# Side-chain substitutions in a minibinder against a Variovorax protein

The target was a leucine-binding protein domain-containing protein from Variovorax sp. DXTD-1, possibly one domain of it: MHPRFQLLSTVESGVTDTEILLGSSAVLSGPLGSQIKVVLNGAALAFDAANEQGGVGGRKIELAALDDELKPEKALENYGKLLNDHRVFAFFGCVGPGTTSTPAKLLQQSGAPSVGGYGTPYPWGEVEAVTRDYRRLAERAQVPVGYGSFEGYLNGLVMIKAIKRTGRDLMRARLHATLRALKLRLAGMDIDFSTGATTCSRFIEMVRATPEGRFVR

The starting design was a 71-residue helical minibinder: MFDLEEYLSKLSVSELIELIAKFAEKYNPEDSEKFGKSLSEFFKDFDEPDAKEALKFFFGRFFGKIFYALQ

In silico complex, binder last:
């Protein structure tokens, strides 16, 4: 049955029929910036691989990143630009003690989820297929294999999994619910928000507090 | 029982930079002295408590697991 009128759908910021736009504010300059860029390059391995296979639910994942120089006021400005000018759907890979806390009220008011984690799983392991897949993709993309890019890759996979599980009706509130219920095992780490997490930012803290990444052999 | 946060909290900004540079020399190809000077220059205009918290955060993030493994 076709409707007799044009049904206007609800459109989330940063979601189109073919694209999902993520935003990041992080230190991307100076000596610390070189390290954070490695993490974001690792996430790009995951996003690019998914995009090559037609995206997630038919949508390509894109990341817009702004340098906050580790300055809380610049981070607040960047979050505003990402929300209001770029109109991102969700945040990814944001890092820094003052630069994530200062914009927190703005982020909360927007309802945009935020995903990131900076654990250090072992990137040269032979047991997990995900680790071997990462190294193959990193070699192809000429991204050096290491703790930083592997962390970024795994965080990218978590975001991809959450988006895929949420489905085509990709709303911020639905992605929040998916993340809060998310339970999986990745590269030897147990990721579980179902027991106590109240926001996506809790996911970031839990990943850092669970430093699995070494296998004794 | 060793507590990395407590250990790092006892260090000054310059001591934290030196520690990070020493670990960077072992685990990154970059010249340790050049990296340390770059960190000093980057944090030159930061208030000391802010610089200290950032350096502790990034040391823990990049080198914390390696540091614990060496203890």
């Amino acid at each position: 049955m076709h409707p007799r009128f044009q049904l206007l759908s609800t459109v989330e910021s940063g979601v189109t029929d073919t694209e999902i736009l993520l935003g990041s504010s992080a230190v991307l300059s100076g000596p610390l910036g070189s390290q954070i860029k490695v993490v974001l390059n690792g996430a790009a391995l995951a996003f690019d691989a998914a995009n090559e296979q037609g995206g997630v639910g038919g949508r390509k994942i894109e990341l817009a990143a702004l340098d906050d120089e580790l300055k809380p006021e610049k981070a607040l400005e960047n979050y505003g630009k990402l929300l209001n000018d770029h109109r991102v759907f969700a945040f990814f890979g944001c890092v820094g003690p003052g630069t994530t806390s200062t914009p927190a009220k703005l982020l909360q008011q927007s309802g945009a989820p935020s995903v990131g984690g900076y654990g250090t799983p072992y990137p040269w392991g032979e047991v997990e297929a995900v680790t071997r897949d990462y190294r193959r993709l990193a070699e192809r993309a000429q991204v050096p294999v290491g703790y930083g890019s592997f962390e970024g890759y795994l965080n990218g996979l978590v975001m991809i999994k959450a988006i895929k599980r949420t489905g085509r009706d990709l709303m911020r509130a639905r992605l929040h619910a998916t993340l809060r219920a998310l339970k999986l095992r990745l590269a030897g780490m147990d990721i579980d928000f179902s027991t106590g997490a109240t926001t996506c930012s809790r996911f970031i803290e839990m990943v850092r507090a669970t430093p699995e990444g070494r296998f004794v052999r | 029982m060793f507590d990395l946060e407590e250990y790092l909290s006892k260090l000054s900004v310059s001591e934290l930079i030196e520690l990070i540079a020493k670990f960077a020399e072992k685990y990154n190809p970059e010249d340790s002295e050049k990296f340390g000077k770059s960190l000093s220059e980057f944090f030159k205009d930061f208030d000391e408590p802010d610089a200290k918290e950032a350096l502790k955060f990034f040391f823990g993030r990049f080198f914390g697991k390696i540091f614990y493994a060496l203890q």

The site was largely nonpolar. The binder's third helix lay against target Pro31, Leu32 and Leu70. Its fourth helix reached the target loop from Val95 to Pro97 and the helical residues Gln35 and Ile36, and formed a salt bridge with target Glu151. All structures and effects described here were computed rather than measured.

## The rim of the interface

The first variant, G60T/I66Q, was predicted to be harmless but no improvement. Both positions lay in the binder's fourth helix, and neither had held a steady contact. Thr60 still had none, while Gln66 only grazed target Tyr147. The starting design was kept.

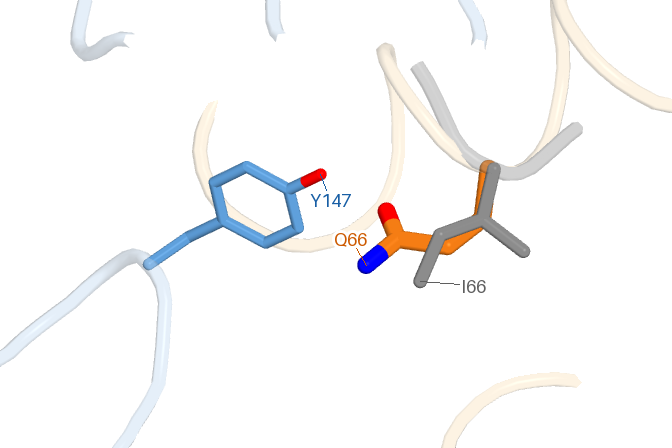
I66Q beside target Tyr147, with the old side chain in gray, the new one in orange and target residues in blue. Only one of the repeated predictions is pictured each time, with dashes for its possible hydrogen bonds; the text counts only contacts that most of the models share.

N28L/G60T/A69R was predicted to be helpful and became the best design so far. In the binder's second helix, Asn28 had merely brushed target Gln35, whereas Leu28 rested against it, and binder Glu30 gained a hydrogen bond to the same glutamine. Thr60 lightly touched target Arg208, and position 69 still had no partner. A closer fit around Gln35 was a plausible explanation, although no substitution was tested alone.

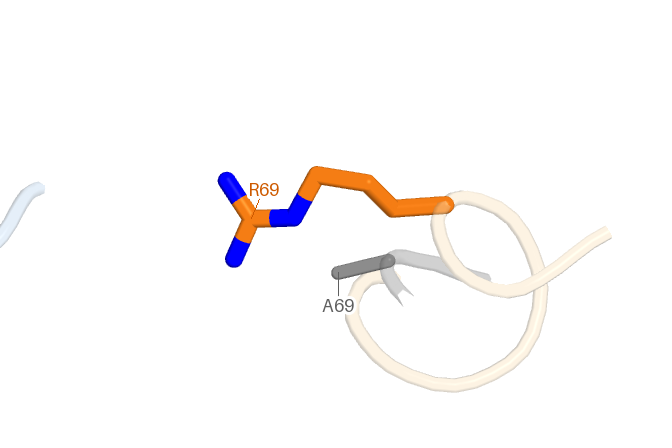
A69R, with no target residue near enough to be drawn.

With E6K/Y68L, the predicted effect was neutral, and neither substitution was retained. Position 6, in the binder's first helix, stayed clear of the target with either charge. Tyr68, in the fourth helix, had leaned on target Val216, and Leu68 gave up that contact, which therefore seemed dispensable.

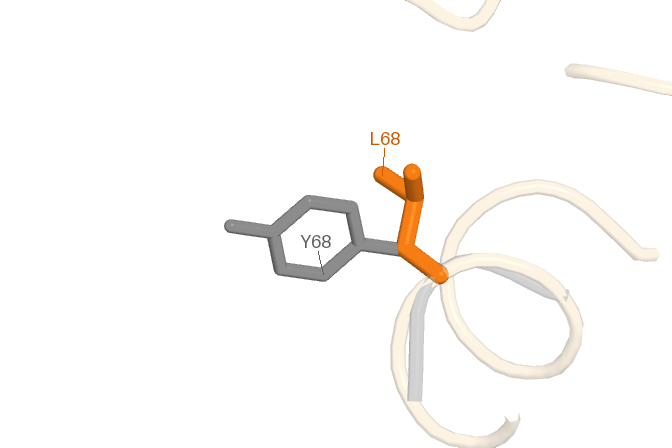
Y68L, with the old binder laid onto the new pose and no target residue within drawing range.

A54N/K65P, both in the fourth helix, proved helpful in the prediction and was carried forward. Ala54 had touched target Leu70, and the larger Asn54 reached target Pro97 as well. Lys65 had skimmed target Thr120, Thr210 and Phe215, whereas Pro65 settled against Phe215. Proline usually strains a helix, but here its nonpolar ring may have suited an aromatic neighbor better than a flexible, charged chain did.

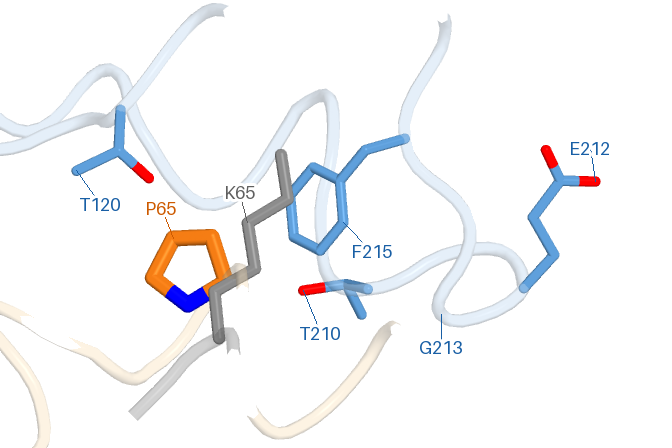
K65P among target Thr120, Thr210, Glu212, Gly213 and Phe215.

## The nonpolar center

F46L/F58R/R69H was predicted to be very harmful and was discarded. Binder Phe58, in the fourth helix, had nestled among target Val27, Leu32, Ile36, Leu70 and Val95. The variant took a different pose, with Arg58 hydrogen bonded to target Thr120 and paired with target Glu151. Leu46, in a binder loop, lost target Leu70, and His69 traded one faint contact for a few others. The nonpolar pocket probably could not accommodate a charge.

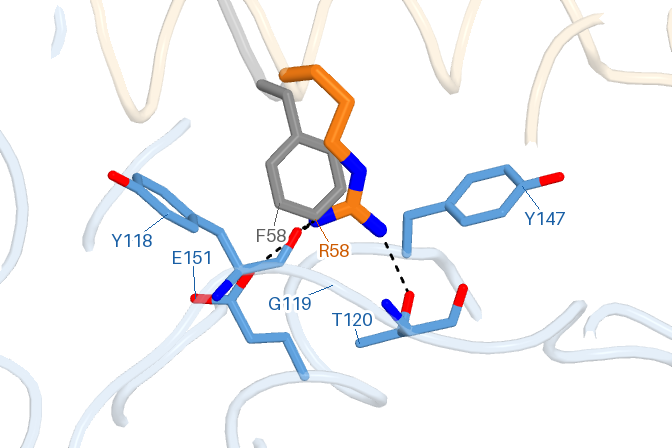
F58R near target Tyr118, Thr120, Tyr147 and Glu151, with the old binder laid onto the new pose.

The prediction for F35D/L39M/F46I/P65L was also severely harmful, so it was dropped. Binder Phe35 and Leu39 had covered target Pro31, with Leu39 also meeting Leu32, while Phe46 had touched target Leu70 and Pro65 target Phe215. The variant could not be placed reliably, leaving its new contacts unknown. A charged aspartate facing Pro31 was one suspect among the four substitutions.

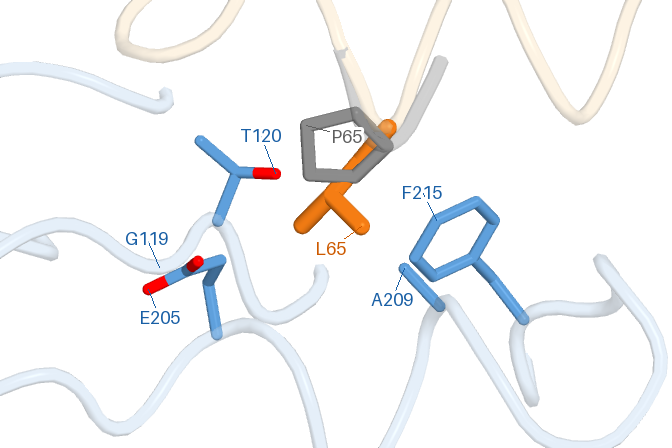
P65L near target Thr120, Ala209 and Phe215, with the variant laid onto the earlier design's pose.

F57V/R61I/F62I, all in the fourth helix, was predicted to be harmful and was not kept. Phe57 had spanned target Val95, Gly96 and Pro97, but Val57 reached only Pro97. Ile61 kept target Val95 without the Glu151 salt bridge, and Ile62 kept target Gln35 without Ile36. As the pose shifted, binder Phe58 gained Gln35 but lost Ile36 and Leu70, and binder Glu30 lost its hydrogen bond. The shorter, branched side chains probably filled the site poorly.

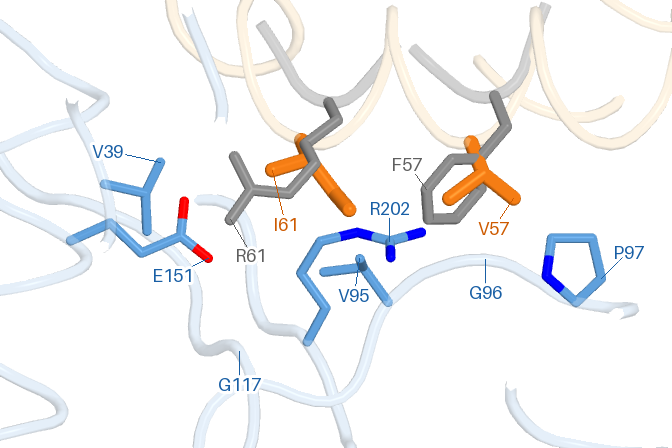
R61I and F57V near target Val95, Gly96, Pro97 and Glu151.

I20F/R61L gave a helpful predicted effect and became the best design so far. Ile20, in the second helix, had made no steady contact, but Phe20 reached target Leu32. Leu61 surrendered the salt bridge and only brushed target Ile36, Val95 and Glu151. Meanwhile, binder Phe57 gained target Ile204, and Phe58 gained target Gly96. The added nonpolar packing may have outweighed the lost charge pair.

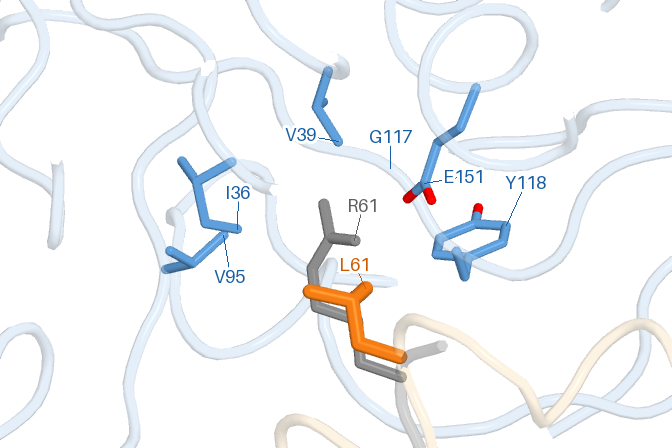
R61L among target Ile36, Val39, Val95 and Glu151.

For E30S/F58V, the predicted harm was large, and the variant was rejected. Of the pocket that had surrounded binder Phe58, Val58 touched only target Leu32. The pose shifted, and binder Asn54 lost target Pro97. Ser30, in a binder loop, gave up only faint contacts with target Ser34 and Gln35, so an underfilled pocket was the likelier cause.

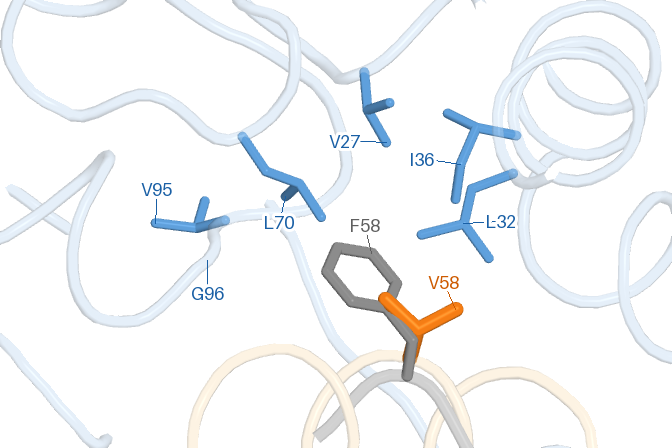
F58V among target Val27, Leu32, Ile36, Leu70, Val95 and Gly96.

## The surfaces around target Gln35 and Pro97

L28A/F35Y/E48P/N54D was predicted to be strongly harmful and was set aside. Ala28 lost target Gln35, and Tyr35 moved from target Pro31 to Leu32 and Gln35. Asp54 exchanged packing against target Leu70 and Pro97 for a hydrogen bond to the backbone of target Gly98. Position 48, in the fourth helix, remained without a partner. The shifted pose brought new contacts with target Pro31 and Cys94, but binder Phe43, Phe57 and Phe58 each lost a nonpolar neighbor. The damage could not be traced to one substitution.

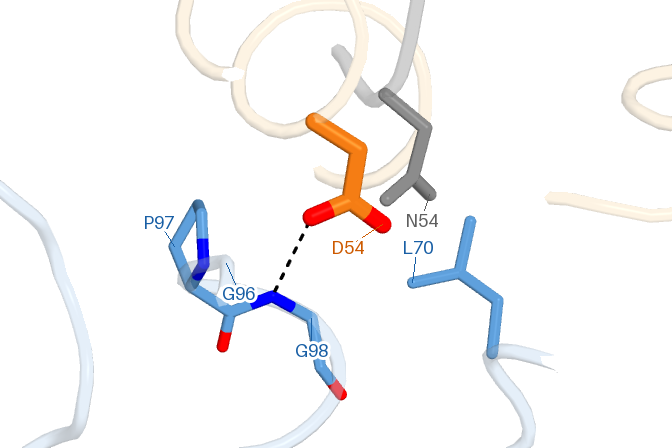
N54D beside target Leu70, Gly96, Pro97 and Gly98.

L28E/E53K came out harmful in the prediction and was not adopted. Glu28 still lay against target Gln35, and Lys53, in the fourth helix, met target Pro97 as Glu53 had. The pose shifted, but these contacts did not explain the decline.

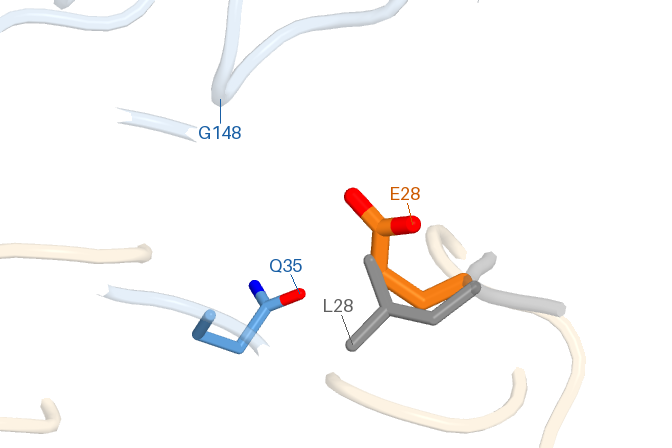
L28E near target Gln35 and Gly148.

Harm was likewise predicted for L28Q/E53Y/F57L/Y68L, which left the best design so far in place. Gln28 added a hydrogen bond to target Gln35, Tyr53 kept target Pro97, and Leu68 lost a slight touch on target Val207. Leu57 held Pro97 but released target Val95, Gly96 and Ile204. Target Leu32 exchanged binder Leu39 for Phe42, and binder Phe58 lost Gly96. Reduced coverage of the target loop may have cost more than the hydrogen bond supplied.

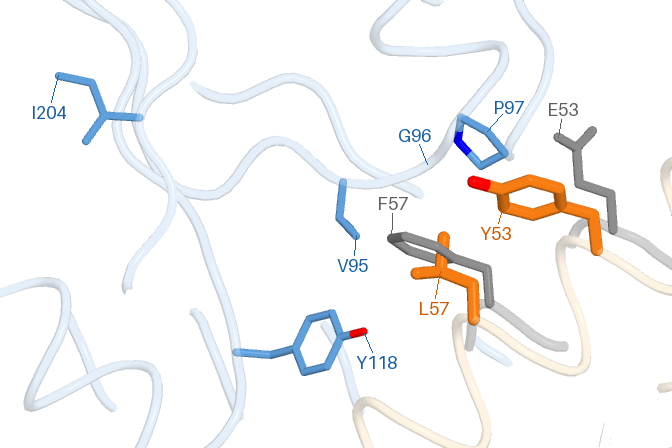
F57L and E53Y near target Val95, Gly96, Pro97 and Ile204.

N54F/F57V was predicted to be highly harmful and was abandoned. Phe54 kept the contacts of Asn54 with target Leu70 and Pro97 and added Gly96. Val57, however, only grazed target Val95 and Pro97, and binder Phe58 lost Gly96. A ring placed one helical turn earlier apparently could not stand in for Phe57.

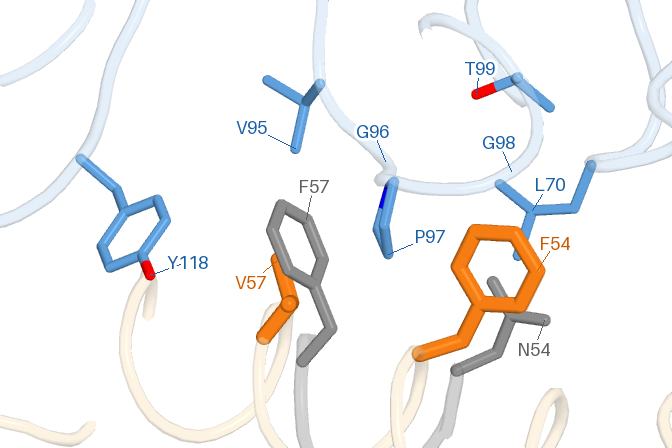
F57V and N54F near target Leu70, Val95, Gly96 and Pro97.

## The regions near target Leu70, Glu151 and Pro31

P29G/F46Y/L61R/I66Q was predicted to be helpful and became the best design so far. Where Phe46 had rested against target Leu70, Tyr46 hydrogen bonded to its backbone. Arg61 restored the salt bridge with target Glu151, and Gln66 lay against target Tyr147, as Ile66 did by then. Loop position 29 remained out of contact, while binder Leu39 and Phe43 lost target Leu32. The two polar links may have helped by supplementing a pocket that Phe58 still filled.

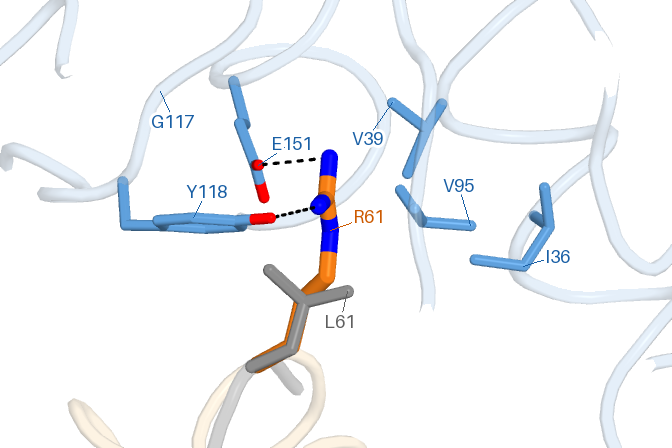
L61R among target Ile36, Val39, Val95 and Glu151.

The predicted effect of M1K/S38F was harmful, and neither substitution was kept. Binder Met1 had lain against target Arg214, a contact that Lys1 lost, possibly through repulsion between like charges. In the third helix, Phe38 touched target Gly30 as well as Pro31, which Ser38 had already reached. The broader contact brought no net benefit in this pair.

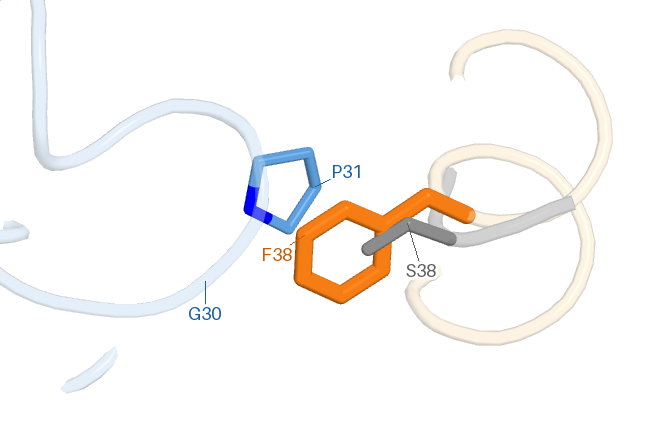
S38F beside target Gly30 and Pro31.

F35Y/Y68L was helpful by prediction and was carried forward. Tyr35 preserved the ring contact of Phe35 with target Pro31 and added a hydrogen bond to that residue's backbone. Position 68 touched nothing steadily before or after, making the new hydroxyl the likelier contributor. The earlier variant containing Tyr35 had lacked this bond, so any benefit seemed to depend on the pose.

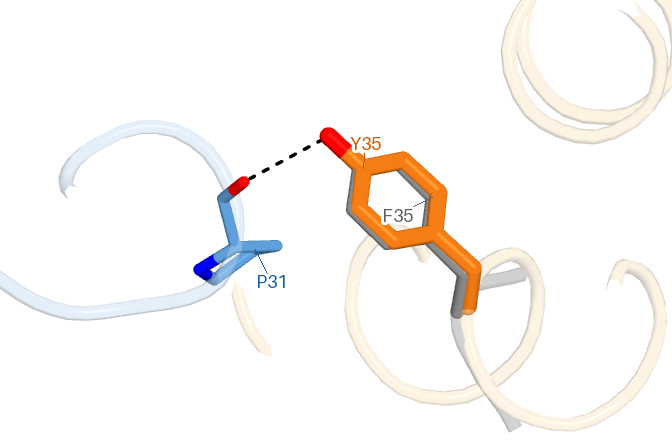
F35Y beside target Pro31.

F58L/R61S was predicted to be very harmful and was not retained. Leu58 kept target Leu32 and Leu70 but lost Val27, Ile36 and Gly96. Ser61 met target Tyr118 and gave up the salt bridge. In the shifted pose, binder Leu39 and Phe43 regained target Leu32 and Asn54 regained target Pro97, while Arg69 lost target Tyr122. Since an earlier design had done well without the salt bridge, the loss of the Phe58 ring was probably the greater cost.

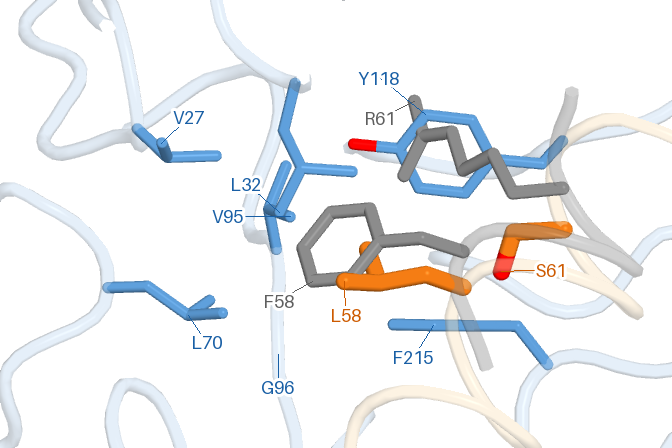
F58L and R61S near target Val27, Leu32, Leu70, Val95 and Tyr118.

## What the predictions favored at this site

The best design overall was the one produced by F35Y/Y68L: MFDLEEYLSKLSVSELIELFAKFAEKYLGEDSEKYGKSLSEFFKDYDEPDAKENLKFFFTRFFGPQFLRLQ

It differed from the start by I20F/N28L/P29G/F35Y/F46Y/A54N/G60T/K65P/I66Q/Y68L/A69R. It was predicted to be far better than the starting design, and its interface was modelled with confidence.

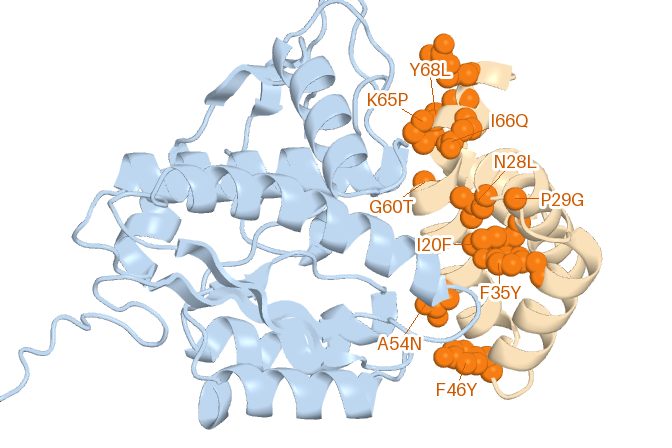
The final complex, with the target in pale blue, the binder in pale orange and side chains that differ from the start as orange spheres.

The predictions favored a center of aromatic binder side chains. Phe58 filled the pocket of target Val27, Leu32, Ile36, Leu70 and Gly96, while Phe57 covered target Val95 to Pro97. Every variant that replaced either ring fared worse, though always alongside other substitutions. Binder Phe20 and Phe62 added packing at target Leu32, as did Phe42 and Phe43 at target Leu70 and Leu28 at target Gln35.

Around that center, the favored designs used binder Tyr35 and Tyr46 to hydrogen bond to the backbone of target Pro31 and Leu70. Arginine at binder position 61 complemented target Glu151, although leucine also appeared in an improved design. At the rim, binder Pro65 and Gln66 met target Tyr147, and Arg69 met target Tyr122.

The predictions disfavored variants with smaller side chains at binder positions 57 or 58, a charge at 35 or 58, or alanine or polar replacements for Leu28. Above all, they argued against giving up central nonpolar packing in exchange for a new hydrogen bond or salt bridge.